# Nanobody replacements against an Rpn6 domain protein

The target is a malvid plant protein containing the N-terminal domain of 26S proteasome regulatory subunit Rpn6. Its site is a largely helical surface with neighboring loops.

Target sequence: MSSSYLPATTDSIAQALEASNRSDSISILYRVLDDPSSSPDALRIKEQAITNLSDYLREENRAQDLCNLLTVETLLFTDSQGKNCQNCQGNY

Starting nanobody: QVQLVESGGGLVQAGGSLRLSCAASGITISNYGIGWYRQAPGKERELVAGIVISLGSTYYADSVKGRFTISRDNAKNTVYLQMNSLKPEDTAVYYCAAIDNYDPGYRYWGQGTQVTVSS

Predicted complex (target, then binder):
């Protein structure tokens, strides 16, 4: 059964970076994260996708989406720790 | 206080099935990411399956894809891992972890449940 994800590959990241506008770039990066693969290569690509998405979501002031994304990051990367928590909860 | 209690582990022959449960208290799982991780002796703890409930997204390690299914029952505040076609390589302590969607840098861990798959 096929899905609407993009394969977690360097080509898919390049497609996101070459998109004509921010909204398309964000959409492509989310589709990369929907790739069901958890191979080491796929996870490396998903980490790149998360980095780019985090930057875009911060610039767009999309705090809830950033919280969701960082939850995914912590879930997928077992050696991750409290990086960027302050963006989700505020600084006070 | 967040508490996660794993259950359902045990000894099973290769090819068999087990269902693990992670019962949560002190939280409502709908605001959390929940993961099943495993650690075999002498190895690092690794993600097996995860769900971010607010997104409805699921994630699987390639080694278990097609054999394991993560699911949830919000009414029971519980997350499940259905493990089918078990292999000796699946032998490990299985841990449930919860990630607060609003403080996502930290995992809250359960105590673990042993799964042993004999050949």
């Amino acid at each position: 059964m096929s899905s609407s994800y993009l394969p977690a590959t360097t080509d898919s990241i390049a497609q996101a970076l070459e998109a004509s506008n921010r909204s398309d770039s964000i959409s492509i990066l989310y589709r990369v994260l929907d790739d069901p693969s958890s191979s080491p290569d796929a996870l490396r690509i998903k980490e790149q996708a998360i980095t780019n998405l985090s930057d875009y979501l911060r610039e767009e002031n999309r705090a809830q989406d950033l919280c969701n994304l960082l939850t995914v990051e912590t879930l997928l990367f077992t050696d991750s720790q409290g990086k960027n928590c302050q963006n989700c909860q505020g600084n006070y | 206080q967040v508490q996660l209690v794993e259950s359902g582990g045990g000894l099973v022959q290769a090819g068999g099935s087990l269902r693990l449960s992670c019962a949560a208290s002190g939280i409502t799982i709908s605001n959390y990411g929940i993961g099943w991780y495993r650690q075999a002796p002498g190895k690092e703890r690794e993600l097996v399956a995860g769900i971010v409930i607010s997104l409805g997204s699921t994630y699987y390690a390639d080694s278990v894809k097609g054999r394991f299914t993560i699911s949830r029952d919000n009414a029971k505040n519980t997350v499940y891992l259905q493990m089918n076609s078990l292999k000796p390589e699946d032998t490990a302590v299985y841990y449930c972890a919860a990630i607060d969607n609003y403080d996502p840098g930290y995992r809250y861990w359960g105590q673990g449940t042993q799964v042993t798959v004999s050949s």

Residues are numbered sequentially along each chain, without an antibody scheme. All structures and binding outcomes here are computed, not measured. Each mutant carries replacements in the binder and is compared with the reference, the best design so far.

## Leu55Met

Q: Would Leu55Met likely compromise the binder's hold?

A: Unlikely; the predicted hold tightens. In CDR2, leucine rests against target Asn68. Methionine keeps that contact and adds Val72, probably through its longer, flexible reach. This mutant becomes the reference.

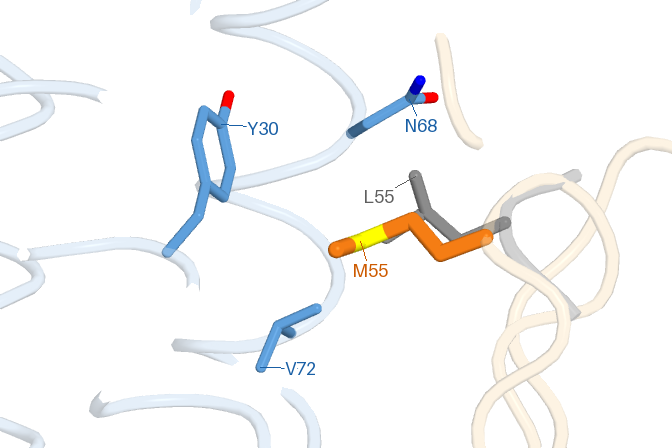
Leu55Met (old side chain gray, new orange) with target Tyr30, Asn68 and Val72 (blue). In every panel, a dashed line is a polar contact in that particular model; some don't hold up in repeat predictions, and the text doesn't count them.

## Ser57Phe + Ile99Leu

Q: Should I prioritize Ser57Phe + Ile99Leu?

A: Yes; predicted binding rises. Serine in CDR2 has no lasting contact, whereas phenylalanine covers the target's hydrophobic Val72, Leu75 and Leu76. In CDR3, Leu99 keeps target Thr74 and Leu75 but releases Thr71. Added nonpolar burial may explain the gain, though neither replacement is tested alone. Both join the reference.

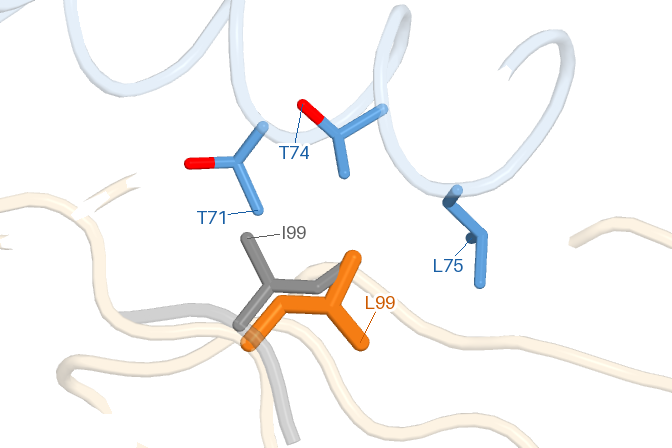
Ile99Leu with target Thr71, Thr74 and Leu75.

## Gly33Pro + Phe57Tyr

Q: Gly33Pro + Phe57Tyr: keep, cut or indifferent?

A: Cut; modeled binding worsens sharply. Proline in CDR1 presses on target Thr71, which glycine only grazes. Tyr57 retains target Val72 and Leu76 but loses Leu75, and the pose shifts. Either proline's rigidity or tyrosine's hydroxyl could be responsible.

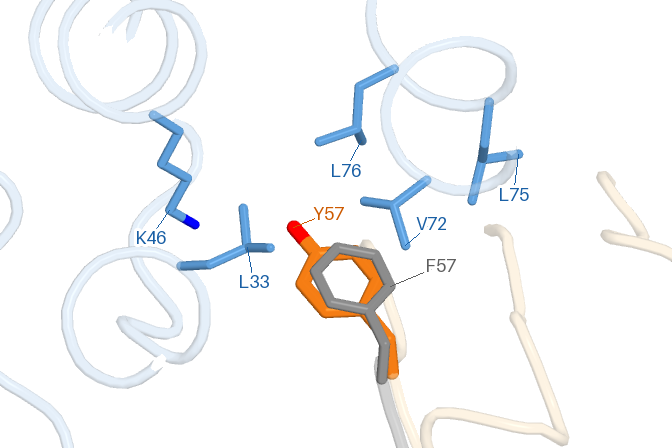
Phe57Tyr with target Val72, Leu75 and Leu76.

## Gly33Ser + Gly35Trp

Q: What consequence does Gly33Ser + Gly35Trp have?

A: Predicted binding becomes much weaker. These CDR1 glycines brush target Thr71 and Leu75, respectively. The mutant has no reliable placement, so crowding by the added side chains is only a guess.

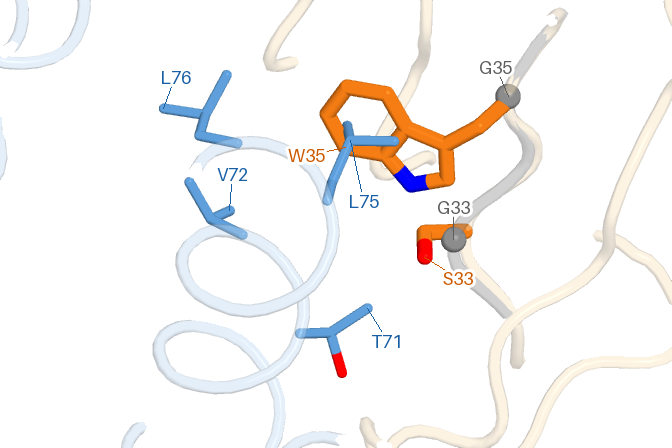
Gly33Ser + Gly35Trp laid onto the earlier pose, with target Thr71 and Leu75.

## Ile34Asn + Tyr102Gly

Q: Which way, if any, would Ile34Asn + Tyr102Gly move binding?

A: Steeply downward in the prediction, with the pose uncertain. Ile34 in CDR1 hardly meets target Leu75 and may mainly support the nanobody's core, a role that suits asparagine poorly. Glycine removes the CDR3 side chain at a position that hydrogen-bonds to target Gln64.

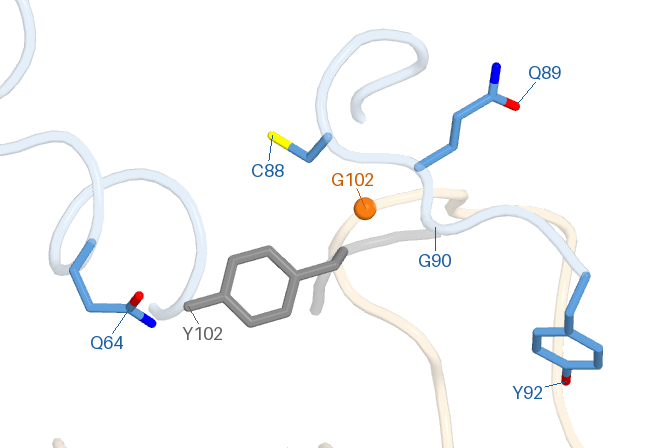
Tyr102Gly with target Gln64 and Tyr92.

## Gly50Glu + Ser54Thr

Q: Would Gly50Glu + Ser54Thr likely loosen the hold?

A: Yes, severely, according to the model, which finds no dependable pose. Glutamate puts a charge where CDR2's glycine skims the target's nonpolar Leu75. Threonine's extra methyl might also disturb Ser54's hydrogen bond to target Asn68.

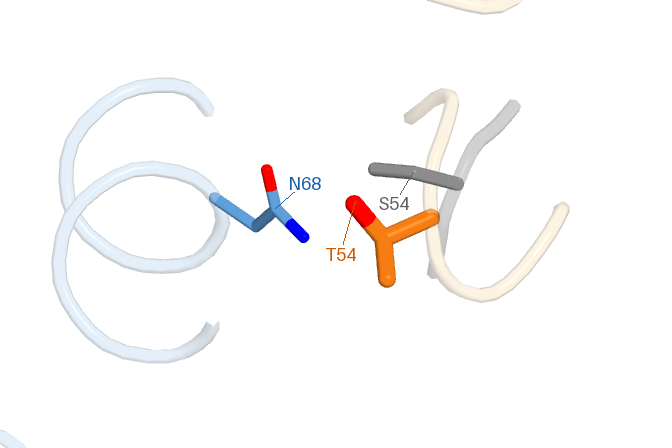
Ser54Thr laid onto the earlier pose, with target Asn68.

## Phe57Val + Gly105His

Q: Does Phe57Val + Gly105His deserve priority?

A: No; expected binding falls steeply, and the docking is uncertain. Valine may be too short to cover target Val72, Leu75 and Leu76 as phenylalanine does. Gly105 has no persistent contact, but histidine could alter CDR3's shape.

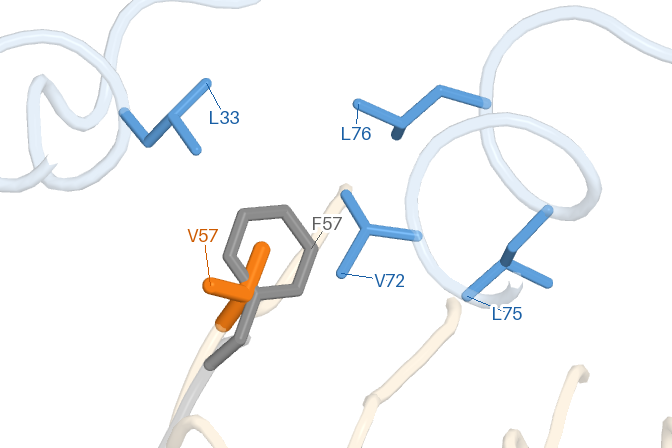
Phe57Val with target Val72, Leu75 and Leu76.

## Tyr106Val

Q: What is the call on Tyr106Val?

A: Cut; predicted binding is far worse. Neither side chain holds the target steadily. Elsewhere, binder Tyr59 and Tyr60 lose target Ser38, and binder Tyr37 loses Ser80. The effect seems indirect, perhaps because the ring supports CDR3.

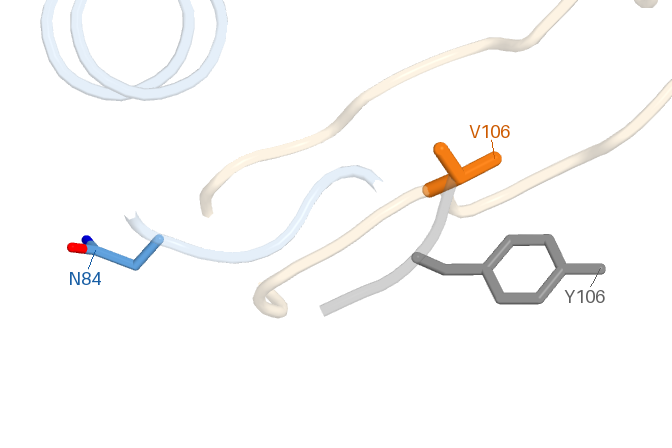
Tyr106Val with target Asn84.

## Tyr59Asp + Tyr106Trp

Q: What does Tyr59Asp + Tyr106Trp do to binding?

A: It weakens greatly in the model. Tyr59 in CDR2 lies against target Ser38 and Leu76, whereas the short, charged aspartate only grazes Leu75 and Leu76. Trp106 reaches target Lys83, Asn84 and Cys85, but binder Tyr60 and Arg107 each lose a hydrogen bond.

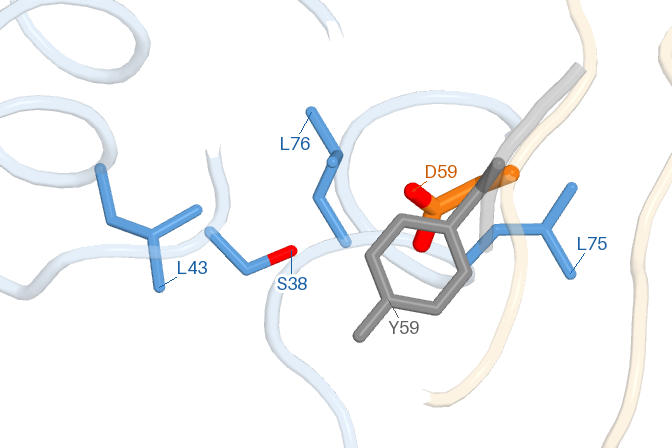
Tyr59Asp with target Ser38, Leu75 and Leu76.

## Gly105Asp

Q: In what direction, if any, would Gly105Asp move binding?

A: None; predicted binding stays about level. Aspartate gives this CDR3 position a contact with target Lys83, which glycine lacks, but no salt bridge appears. The reference keeps glycine.

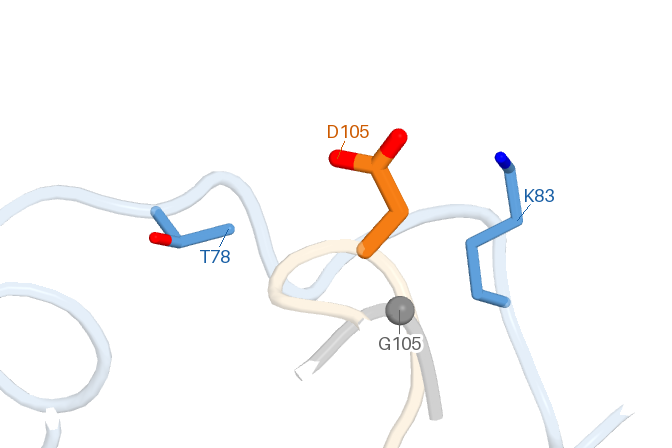
Gly105Asp with target Thr78 and Lys83, the old binder laid onto the new pose.

## Tyr59Arg

Q: Would Tyr59Arg likely compromise the hold?

A: Yes, the predicted loss is large, and no trustworthy pose emerges. Arginine replaces the ring lying against target Ser38 and Leu76. Mutants with either charge here fare badly, suggesting that this spot favors an uncharged, aromatic surface.

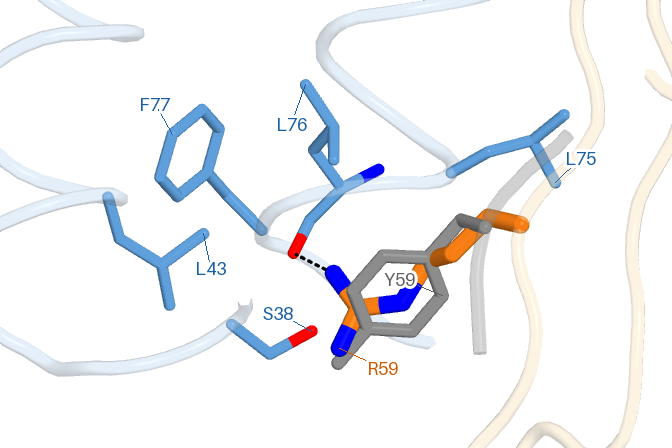
Tyr59Arg with target Ser38, Leu75 and Leu76.

## Leu99Ile + Arg107Leu

Q: Should I prioritize Leu99Ile + Arg107Leu?

A: No particular reason; computed binding is essentially unchanged. Ile99 regains target Thr71. In CDR3, Leu107 trades arginine's hydrogen bond to the backbone of target Thr74 for packing against Thr74 and Thr78. Gains and losses may cancel, and the reference stands.

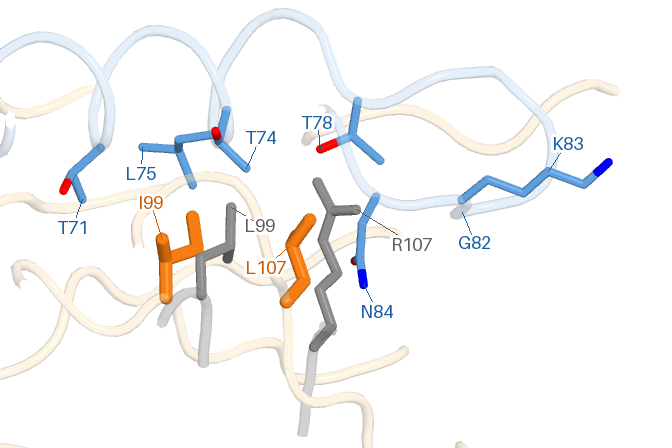
Leu99Ile + Arg107Leu with target Thr71, Thr74, Leu75 and Thr78.

## Ser54Tyr + Leu99Gln

Q: Ser54Tyr + Leu99Gln: keep, cut or indifferent?

A: Cut; predicted binding worsens drastically, leaving the placement unresolved. Tyrosine may be too large for serine's hydrogen bond to target Asn68. Glutamine brings a polar amide to where leucine meets target Thr74 and Leu75. Either could hurt.

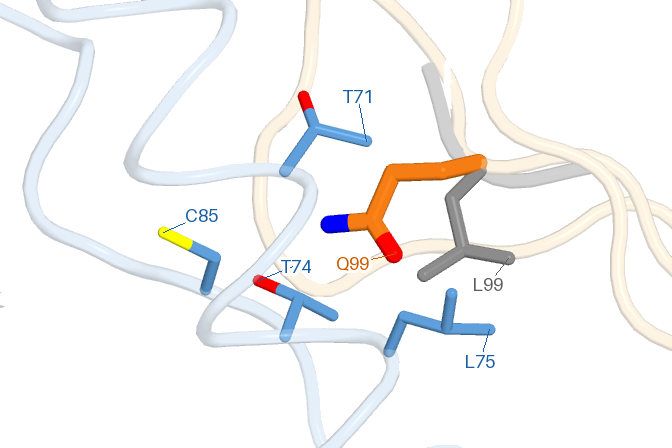
Leu99Gln laid onto the earlier pose, with target Thr71, Thr74 and Leu75.

## Phe57Arg + Asn101Glu

Q: What consequence does Phe57Arg + Asn101Glu have?

A: Modeled binding becomes far weaker. Arg57 leaves target Val72, Leu75 and Leu76 for Tyr30 and a salt bridge with Asp34. Glu101 in CDR3 loses asparagine's hydrogen bonds to target Asn68 and Thr71. The salt bridge apparently cannot offset these losses.

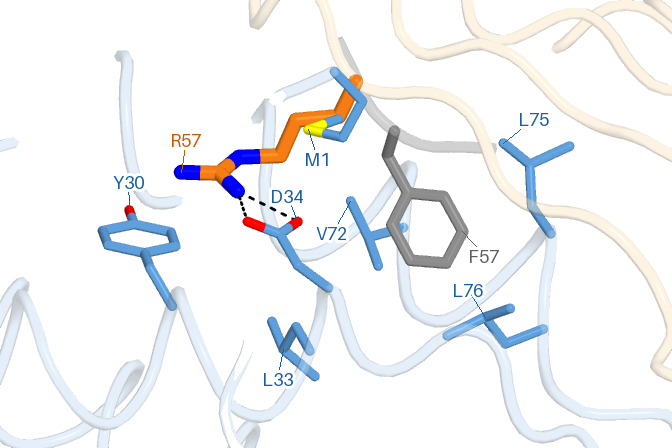
Phe57Arg with target Tyr30, Asp34, Val72, Leu75 and Leu76.

## Gly56Asn + Asp100Ser

Q: Which way, if any, would Gly56Asn + Asp100Ser move binding?

A: Upward in the prediction. Position 56 in CDR2 has no lasting contact before or after. Ser100 in CDR3 just brushes target Thr71, while aspartate has no steady partner. Binder Ser54, Asn101 and Arg107 gain packing against target Asn68, Leu70 and Ser80, respectively, though Asn101 loses its bond to Thr71. The benefit may come from loop adjustments. Both replacements join the reference.

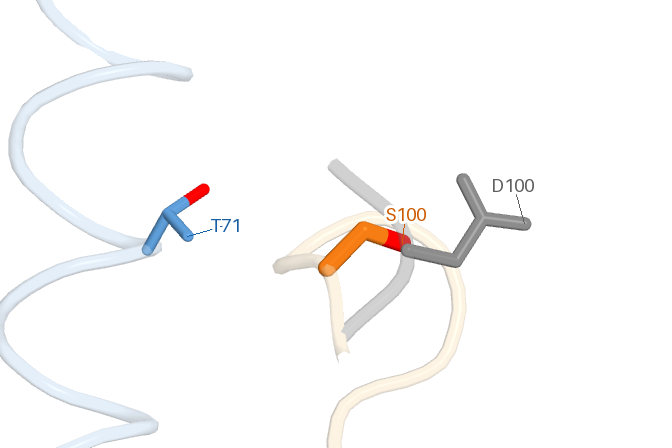
Asp100Ser with target Thr71.

## Gly50His + Ser54Trp

Q: Would Gly50His + Ser54Trp likely loosen the hold?

A: Yes, greatly; the prediction yields no credible pose. Rings replace the glycine near target Leu75 and the serine bonded to target Asn68. As in the other mutants enlarging these positions, space may be lacking.

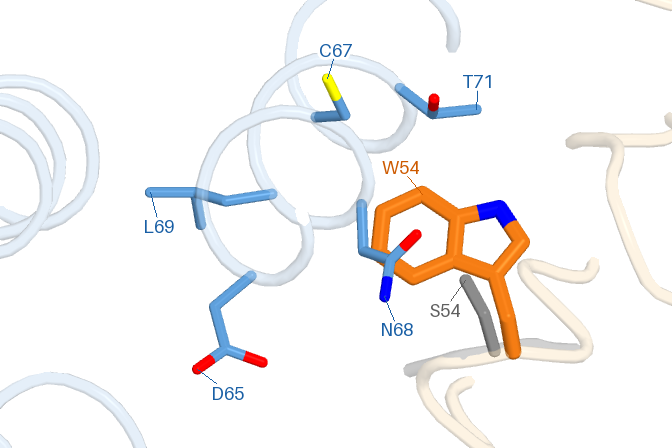
Ser54Trp laid onto the earlier pose, with target Asn68, Leu69 and Thr71.

## Val52Leu

Q: Should I prioritize Val52Leu?

A: No; predicted binding drops sharply. Leucine in CDR2 keeps valine's contacts with target Thr71 and Val72 and adds Asn68. However, binder Ser54 loses its packing against Asn68, and binder Arg107 its bond to the backbone of target Thr78. The larger side chain probably disturbs a snug fit.

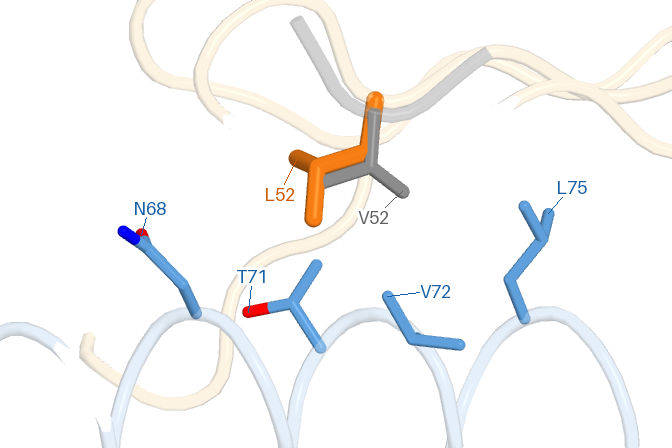
Val52Leu with target Asn68, Thr71 and Val72.

## What the target wants from a binder

The best design carries Leu55Met + Gly56Asn + Ser57Phe + Ile99Leu + Asp100Ser. Its predicted binding is far better than the start's, with a confidently modeled interface.

Final sequence: QVQLVESGGGLVQAGGSLRLSCAASGITISNYGIGWYRQAPGKERELVAGIVISMNFTYYADSVKGRFTISRDNAKNTVYLQMNSLKPEDTAVYYCAALSNYDPGYRYWGQGTQVTVSS

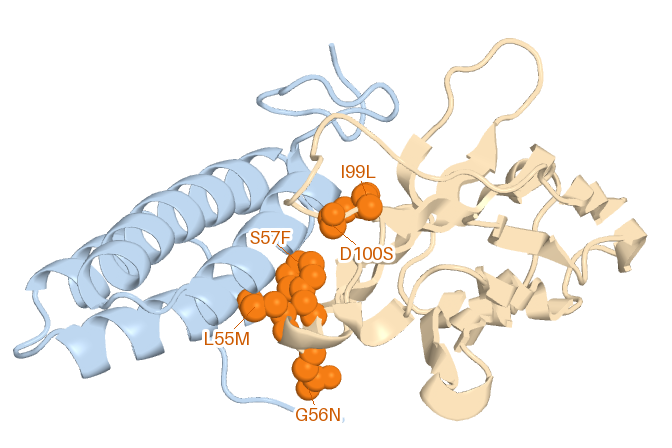
The final complex, target pale blue and binder pale orange, with side chains that differ from the start as orange spheres.

The predictions favor nonpolar cover for the target helix around Val72, Leu75 and Leu76. The binder supplies compact Val52, flexible Met55, aromatic Phe57 and Tyr59, and aliphatic Leu47 and Leu99. Met55 also reaches target Tyr30.

Polar contacts surround this patch. Binder Ser54 hydrogen-bonds to target Asn68, framework Tyr60 and Lys65 to target Ser38, and Arg107 to the target backbone at Thr74, Thr78 and Asp79. Leucine at 107 is tolerated alongside Ile99, as is aspartate alone at 105.

The clearest predicted changes to avoid are leucine at 52, arginine at 59 and valine at 106, even though Tyr106 has no steady target contact. Paired mutants argue less directly against enlarging binder positions 33, 35, 50 and 54, or placing charge at 57 or a polar side chain at 99. Overall, the predictions favor a close nonpolar fit over simply adding contacts.